# Changing a minibinder against a phasin domain-containing protein

The target is a phasin domain-containing protein from Gammaproteobacteria.

Target sequence: MENQIIDQLTAATSKSYETMKDLGDINTSALRKITDLQFNFITKNVESGIEQANSLNSKKDAKDIFASSAEFVSDYNEKIIDFTSQTVEILNQSRDEATSLFEKAIATKAAPAKKPAKAKAKTAKPAARKAARKAA

Starting binder sequence: SPSSSLLVQIFLFIAPFALIVLTEVLKVLERPEVVVVLASLVKAAQHSAGESVLEETDDPEEREEVEAGVREFDEQVDQAVRDKLS

The two are predicted to dock like this:
């Protein structure tokens, strides 16, 4: 009897460890994707920015300098919005994978719990849209 | 709330990369007045983005993180300008 209880605890502990490891893998994958996105953002925008900066060096009139600088910043902001949208998409994918993994783990266990209000945690759609819009 | 916290985290996360791009662009600029104009416009854009984030952020601690992040960004842009023009 006590050996069966120990074996059940060992199996539950091992499964919990594997679930935590799988969550860690999801997080590591998301971090890698975001890192690649960062590198692409920097390299593409530095190259484009240098070309636009050389154009600014040739401007003579203060009004032309201000207008061209404002256009540069506007284009830069559009690229930040794109970067933000792609980052949000990666994070939402990772959250969806983690949620699916957690729901699967709960389904294979009895769900004792003090876990509240599961229904209110399901809607992320408005937040993802607002995050993409606002981060620009 | 999770949506508010995510928005704040993304806003603060992007700032260093925006600064890296700005710093590299400033290296190419030859005229002090262009450096100043560009830096001023970049700070104004970041401030505007911060205000938009604050409209969606109710938690006082998160609001302070956004405001502190904007102040730090302004300081770092000002430092980049000083380094360029020195």
């Amino acid at each position: 009897m006590e050996n069966q209880i120990i074996d059940q605890l060992t199996a539950a502990t091992s499964k919990s460890y594997e679930t935590m490891k799988d969550l860690g893998d999801i997080n590591t994958s998301a971090l890698r994707k975001i890192t690649d996105l960062q590198f692409n953002f920097i390299t593409k925008n530095v190259e484009s920015g240098i070309e636009q900066a050389n154009s600014l060096n040739s401007k003579k009139d203060a009004k032309d300098i201000f207008a061209s600088s404002a256009e540069f910043v506007s284009d830069y902001n559009e690229k930040i919005i794109d970067f933000t949208s792609q980052t949000v998409e990666i994070l939402n994918q990772s959250r969806d994978e983690a949620t699916s993994l957690f729901e699967k783990a709960i389904a294979t266990k009895a769900a004792p719990a003090k876990k509240p209000a599961k229904a209110k945690a399901k809607t992320a759609k408005p937040a993802a849209r607002k995050a993409a819009r606002k981060a620009a | 709330s999770p949506s508010s916290s995510l928005l704040v985290q993304i806003f603060l996360f992007i700032a260093p990369f925006a600064l890296i791009v700005l710093t590299e662009v400033l290296k190419v600029l030859e005229r002090p007045e262009v450096v100043v104009v560009l830096a001023s416009l970049v700070k104004a854009a970041q401030h505007s983005a911060g205000e938009s984030v604050l409209e969606e952020t109710d938690d006082p601690e998160e609001r302070e993180e956004v405001e502190a992040g904007v102040r730090e960004f302004d300081e770092q842009v000002d430092q980049a300008v000083r380094d360029k023009l020195s």

All structures and effects on binding described here are computed, and none has been tested by experiment.

## Mutant 1

Is changing the binder's I to N at position 20 and A to Q at position 49 likely to harm binding?

No, it is predicted to be neutral, so the starting design remains the template for further changes. Position 20, in the first helix, loses its packing against target I42, while Q49, in the second, gains a hydrogen bond to target N77. The effects may cancel.

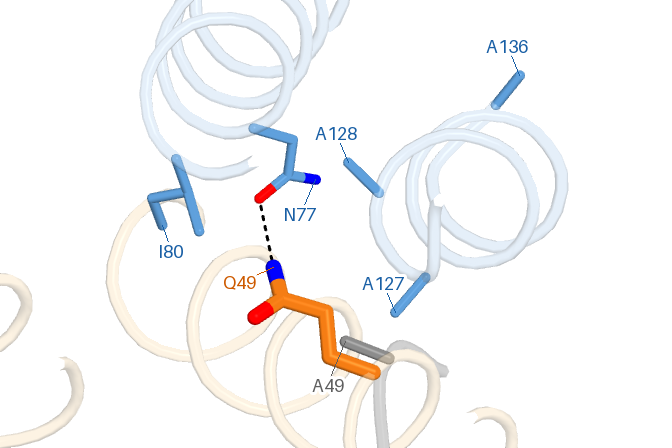
A to Q at position 49, with the old side chain gray, the new one orange, and target residues including N77 and I80 blue. Each close-up shows one of several predicted models, with close polar atoms joined by dashes; some don't hold up in repeat predictions, and the text doesn't count them.

## Mutant 2

Would a mutant with F to N at position 13, E to R at 30 and V to I at 42 outcompete the template?

Plausibly not; they look evenly matched in the prediction, and the template stays. Position 13 gives up target I34 and Q38, perhaps offset by binder L6 meeting target L91. R30 keeps the backbone hydrogen bond to target N57, and position 42 still only grazes target V73.

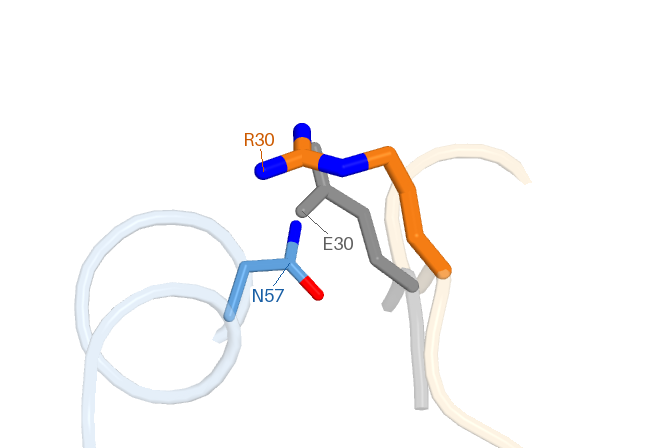
E to R at position 30, beside target N57.

## Mutant 3

Do A to P at position 49 and E to I at 55 impair binding?

Yes, predicted binding is severely impaired, and both are dropped. The mutant cannot be placed reliably on the target. Proline may disrupt the second helix, and isoleucine cannot form the salt bridge that E55 makes with target K134.

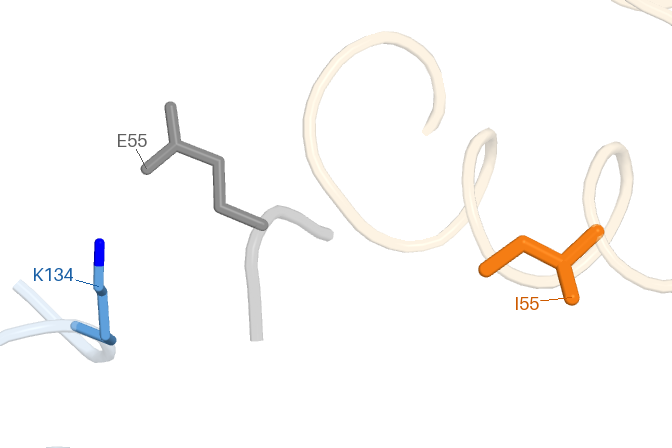
E to I at position 55, overlaid on the template's pose near target K134.

## Mutant 4

Suppose someone swaps V to L at position 25 and E to Q at 56. Is that an upgrade?

No, it is a predicted downgrade, and neither is kept. In the template, V25 lies against target G49 and F72, and E56 pairs with target K130. The mutant's placement is uncertain, so a poor leucine fit and a lost salt bridge are only possible explanations.

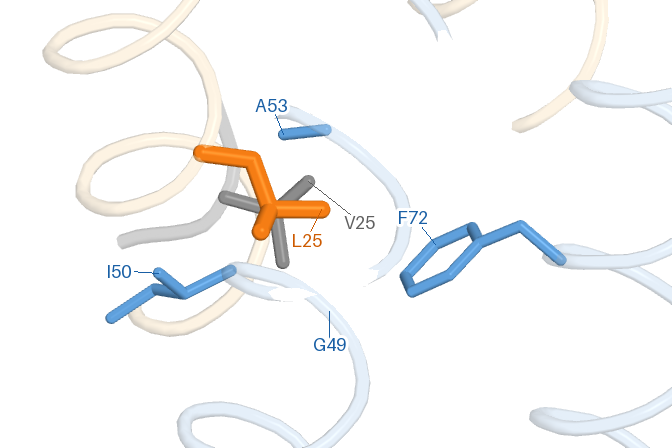
V to L at position 25, with target G49, I50, A53 and F72.

## Mutant 5

Would E to D at position 30 and S to Q at 52 tighten or loosen the grip?

Neither, by prediction, so the template stands. D30 still bonds to target N57 through the backbone, which should not require a long side chain. Binder R31 now also touches that asparagine, while position 52 loses only a faint contact with target K134.

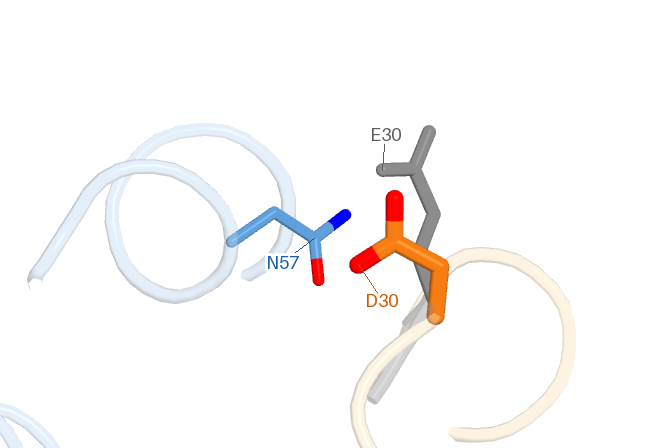
E to D at position 30, beside target N57.

## Mutant 6

Where does a mutant with E to Y at position 30 and L to E at 38 stand relative to the template?

Far behind in predicted binding, and it is discarded. No dependable arrangement of the complex emerges. Binder L38 normally rests on target F72, so glutamate may force a charge into an oily patch, though the tyrosine could also contribute.

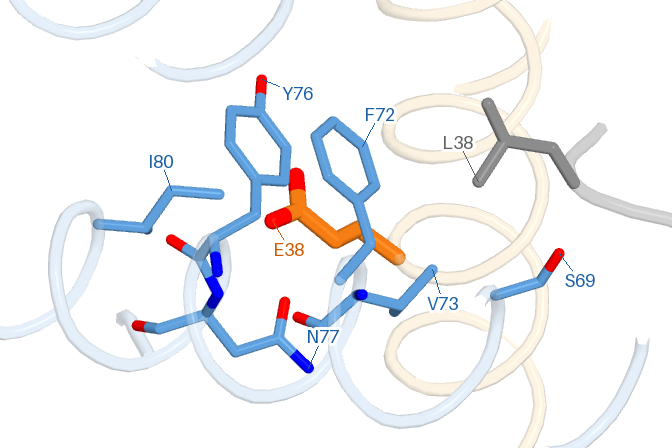
L to E at position 38, overlaid on the template's pose near target S69, F72 and V73.

## Mutant 7

Are L to I at position 38 and A to Q at 49 likely to harm binding?

No, they are predicted to help, and this becomes the template. Position 38 shifts from target F72 to S69, while Q49 bonds to target N77 and touches target I80. Some packing on target Y76 and I65 is lost. Q49 also appears in the neutral mutant 1, but neither change is tested alone.

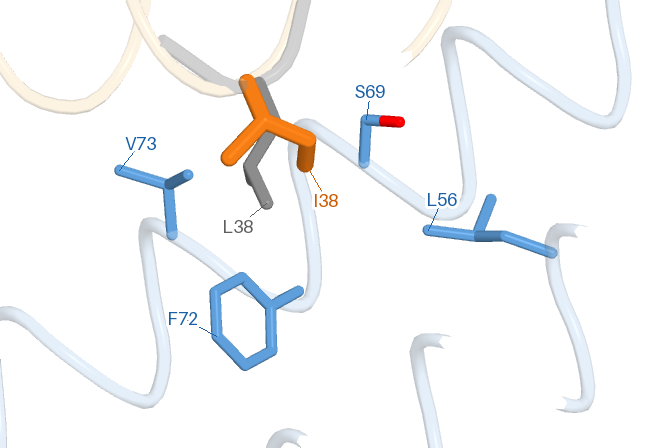
L to I at position 38, with target L56, S69, F72 and V73.

## Mutant 8

Would a mutant with I to M at position 10 and V to F at 34 outcompete the template?

No, it is expected to lose and is set aside. F34 sits more firmly on target L56 and I65, but M10 keeps only target T87, giving up T84, V88 and L91. Binder I14 also leaves target T84. These losses may outweigh the gain.

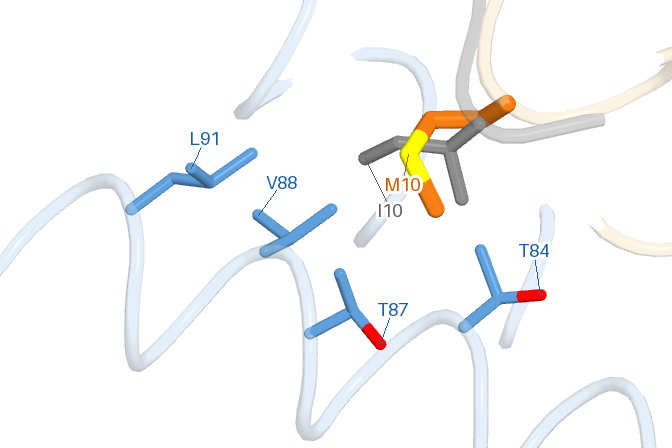
I to M at position 10, with target T84, T87, V88 and L91.

## Mutant 9

Do I to V at position 10, F to M at 17 and V to L at 53 impair binding?

No, they improve predicted binding and enter the template. M17 retains target Q38, F41 and I42 and adds F83, perhaps because methionine bends where a ring cannot. The smaller V10 holds target T84 and T87, leaving target V88 and L91 to binder L6. Position 53 makes no lasting contact either way.

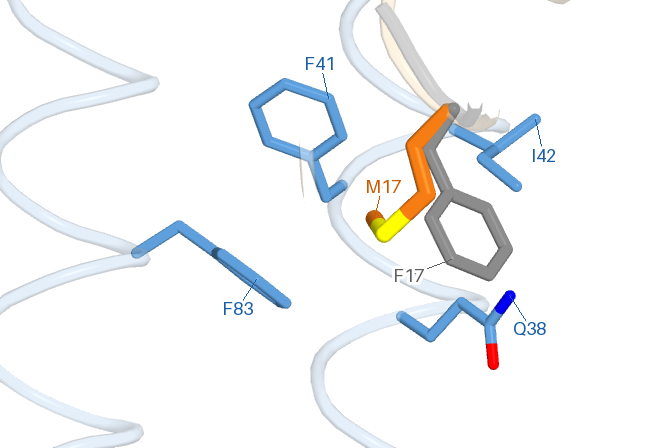
F to M at position 17, with target Q38, F41, I42 and F83.

## Mutant 10

Suppose the changes are L to A at position 7 and V to Q at 21. Is that an upgrade?

No, it is a large predicted downgrade, and the template stays. Position 7 loses only a glancing touch on target V88. Q21 keeps target N45 and V46, adds target Y76 and bonds to the backbone of N45. These contacts do not explain the drop; burying a polar amide may be costly.

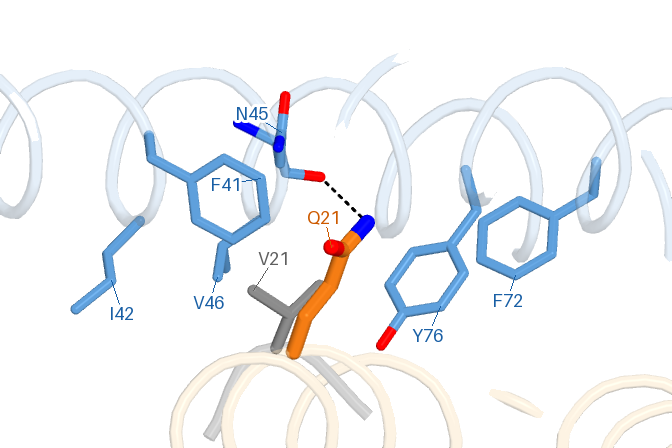
V to Q at position 21, among target residues including N45, V46 and Y76.

## Mutant 11

Would L to F at position 6, E to L at 30, V to A at 42 and Q to E at 49 tighten or loosen the grip?

They are predicted to loosen it greatly, and none is kept. In the template, L6 covers target V88 and L91, and E30 and Q49 bond to target N57 and N77, respectively. Without a trustworthy structure for the mutant, the cause remains open.

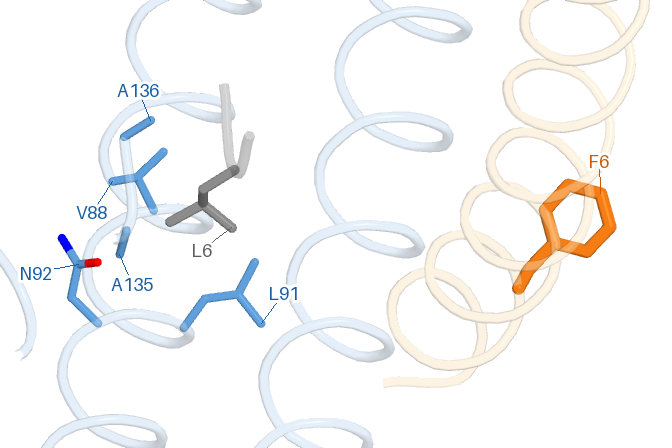
L to F at position 6, overlaid on the template's pose near target V88, L91 and N92.

## Mutant 12

Where do I to M at position 20 and V to L at 28 leave the binder?

Behind the template in predicted binding, so both are dropped. L28 makes the same contacts as valine with target I50, A53 and N57. M20 lets go of target I42, and binder V21 loses target V46, which may outweigh gains elsewhere on the first helix.

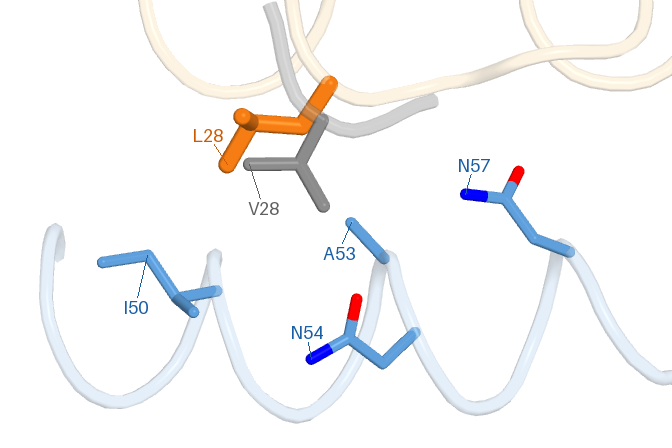
V to L at position 28, with target I50, A53, N54 and N57.

## Mutant 13

Are F to Y at position 13 and I to P at 20 likely to be harmful?

Yes, weaker binding is predicted, and the template is unchanged. Y13 trades packing on target I34 and F83 for a hydrogen bond to target Q38. P20 loses target I42 and, lacking a backbone amide hydrogen, may distort the first helix.

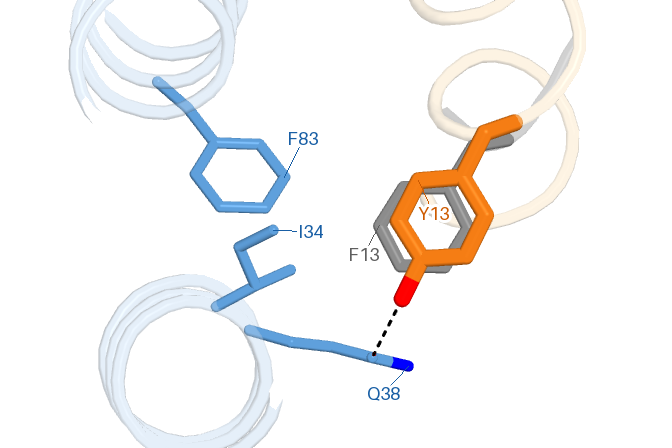
F to Y at position 13, with target I34, Q38 and F83.

## Mutant 14

Would a mutant with F to L at position 13 and E to K at 56 outcompete the template?

Yes, it is predicted to, and it takes over as template. L13 keeps target F83 but loses target I34, and position 56 has no stable contact before or after. The contacts leave this gain unexplained.

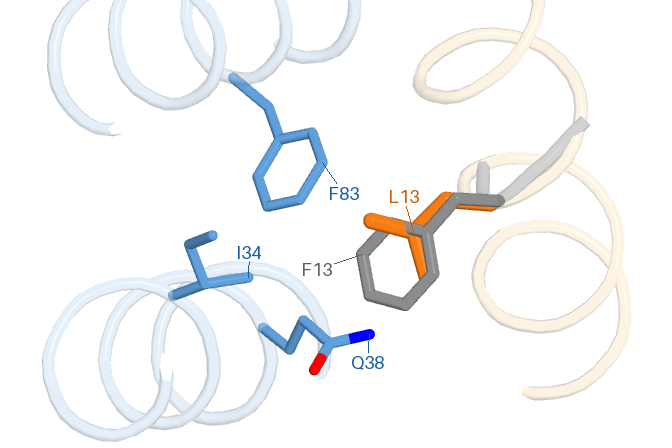
F to L at position 13, with target I34, Q38 and F83.

## Mutant 15

Do V to I at position 25, V to A at 34, V to F at 42 and S to R at 48 impair binding?

No, modelled binding improves, and all four carry forward. I25 reaches target F72 as well as G49. Where valine only brushes target V73, F42 spreads across target F72, V73 and Y76. Filling this aromatic patch may outweigh A34's retreat from target L56 and I65 and the loss of binder Q49's hydrogen bond. R48 merely skims target N77.

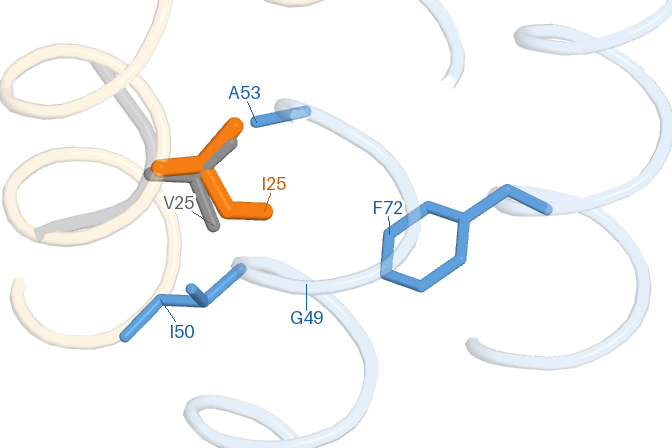
V to I at position 25, with target G49, I50, A53 and F72.

## Mutant 16

Suppose someone swaps L to G at position 6 and E to Q at 30. Is that an upgrade?

No, the prediction is more of a wash, and the template stays. G6 abandons target V88 and L91, suggesting that this edge contact is dispensable. Q30 preserves the backbone bond to target N57.

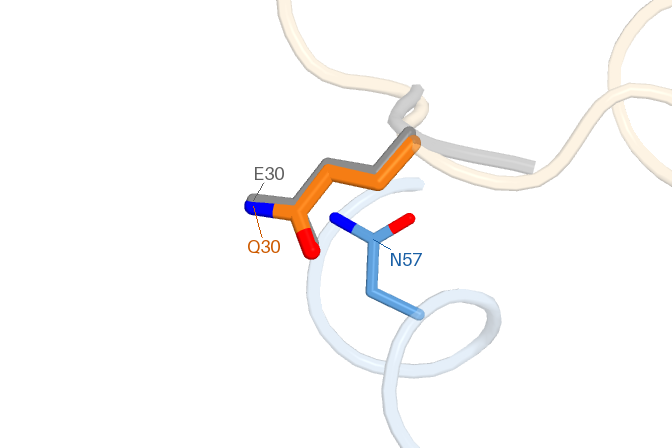
E to Q at position 30, beside target N57.

## Mutant 17

Would V to Q at position 10, I to F at 14, V to T at 21 and E to Q at 30 tighten or loosen the grip?

They are expected to loosen it sharply, and none is adopted. Q10 loses target T84 and T21 loses target Y76, while positions 14 and 30 keep their partners. Binder L13 also leaves target F83. Added polarity on the helix's oily face is a plausible cause.

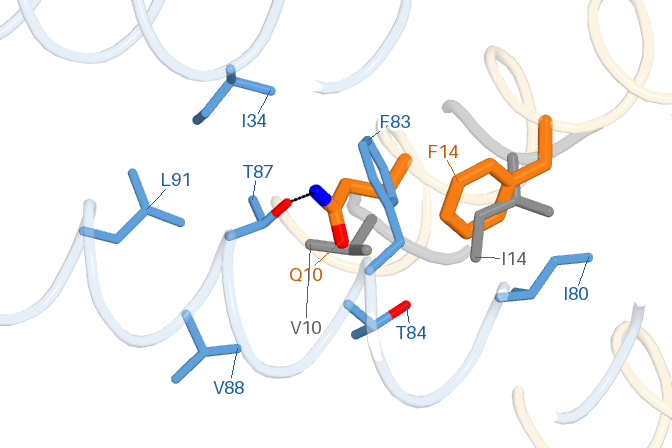
V to Q at position 10 and I to F at 14, with target residues including I80, F83, T84 and T87.

## Mutant 18

Where does a mutant with E to R at position 24, R to D at 31 and F to W at 42 stand?

Level with the template in predicted binding, so it is not adopted. R24 still lies on target V46, and W42 covers target F72, V73 and Y76 as phenylalanine does. D31 loses the bond to target K59's backbone, perhaps offset by binder E33 meeting target A62.

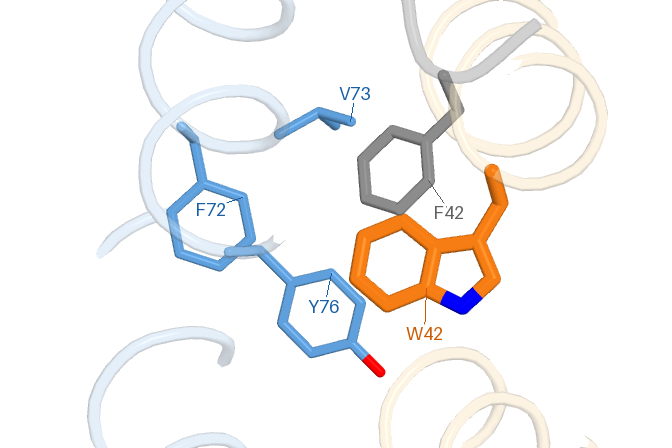
F to W at position 42, with target F72, V73 and Y76.

## Which design comes out best?

Mutant 15, which inherits the changes of mutants 7, 9 and 14, is predicted to bind far better than the start, with a confidently modelled interface.

Final sequence: SPSSSLLVQVFLLIAPMALIVLTEILKVLERPEAVVVIASLFKAAQHRQGESLLEKTDDPEEREEVEAGVREFDEQVDQAVRDKLS

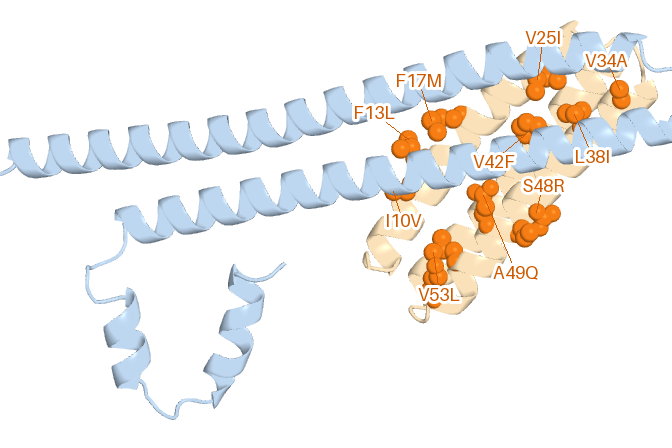
The final complex, with the target pale blue, the binder pale orange and side chains that differ from the start as orange spheres.

## What does this target want from a binder?

The predictions favor a long nonpolar face laid against the target's helices. On the binder's first helix, V10, L13, I14 and M17 cover the region around target F83, and I20, V21, I25 and V28 continue the strip from target I42 to A53. Branched nonpolar side chains suit this face, with flexible methionine at 17. On the second helix, V37, I38 and L41 supply further packing, and an aromatic ring at 42 suits target F72, V73 and Y76.

The connecting loop meets target N57 through backbone bonding, and position 30 accepts E, D, R or Q. The predictions disfavor designs with proline inside either helix or polar side chains at 10, 21 or 38, even when a hydrogen bond is gained. Because every mutant combines changes, each of these single-position preferences is an inference.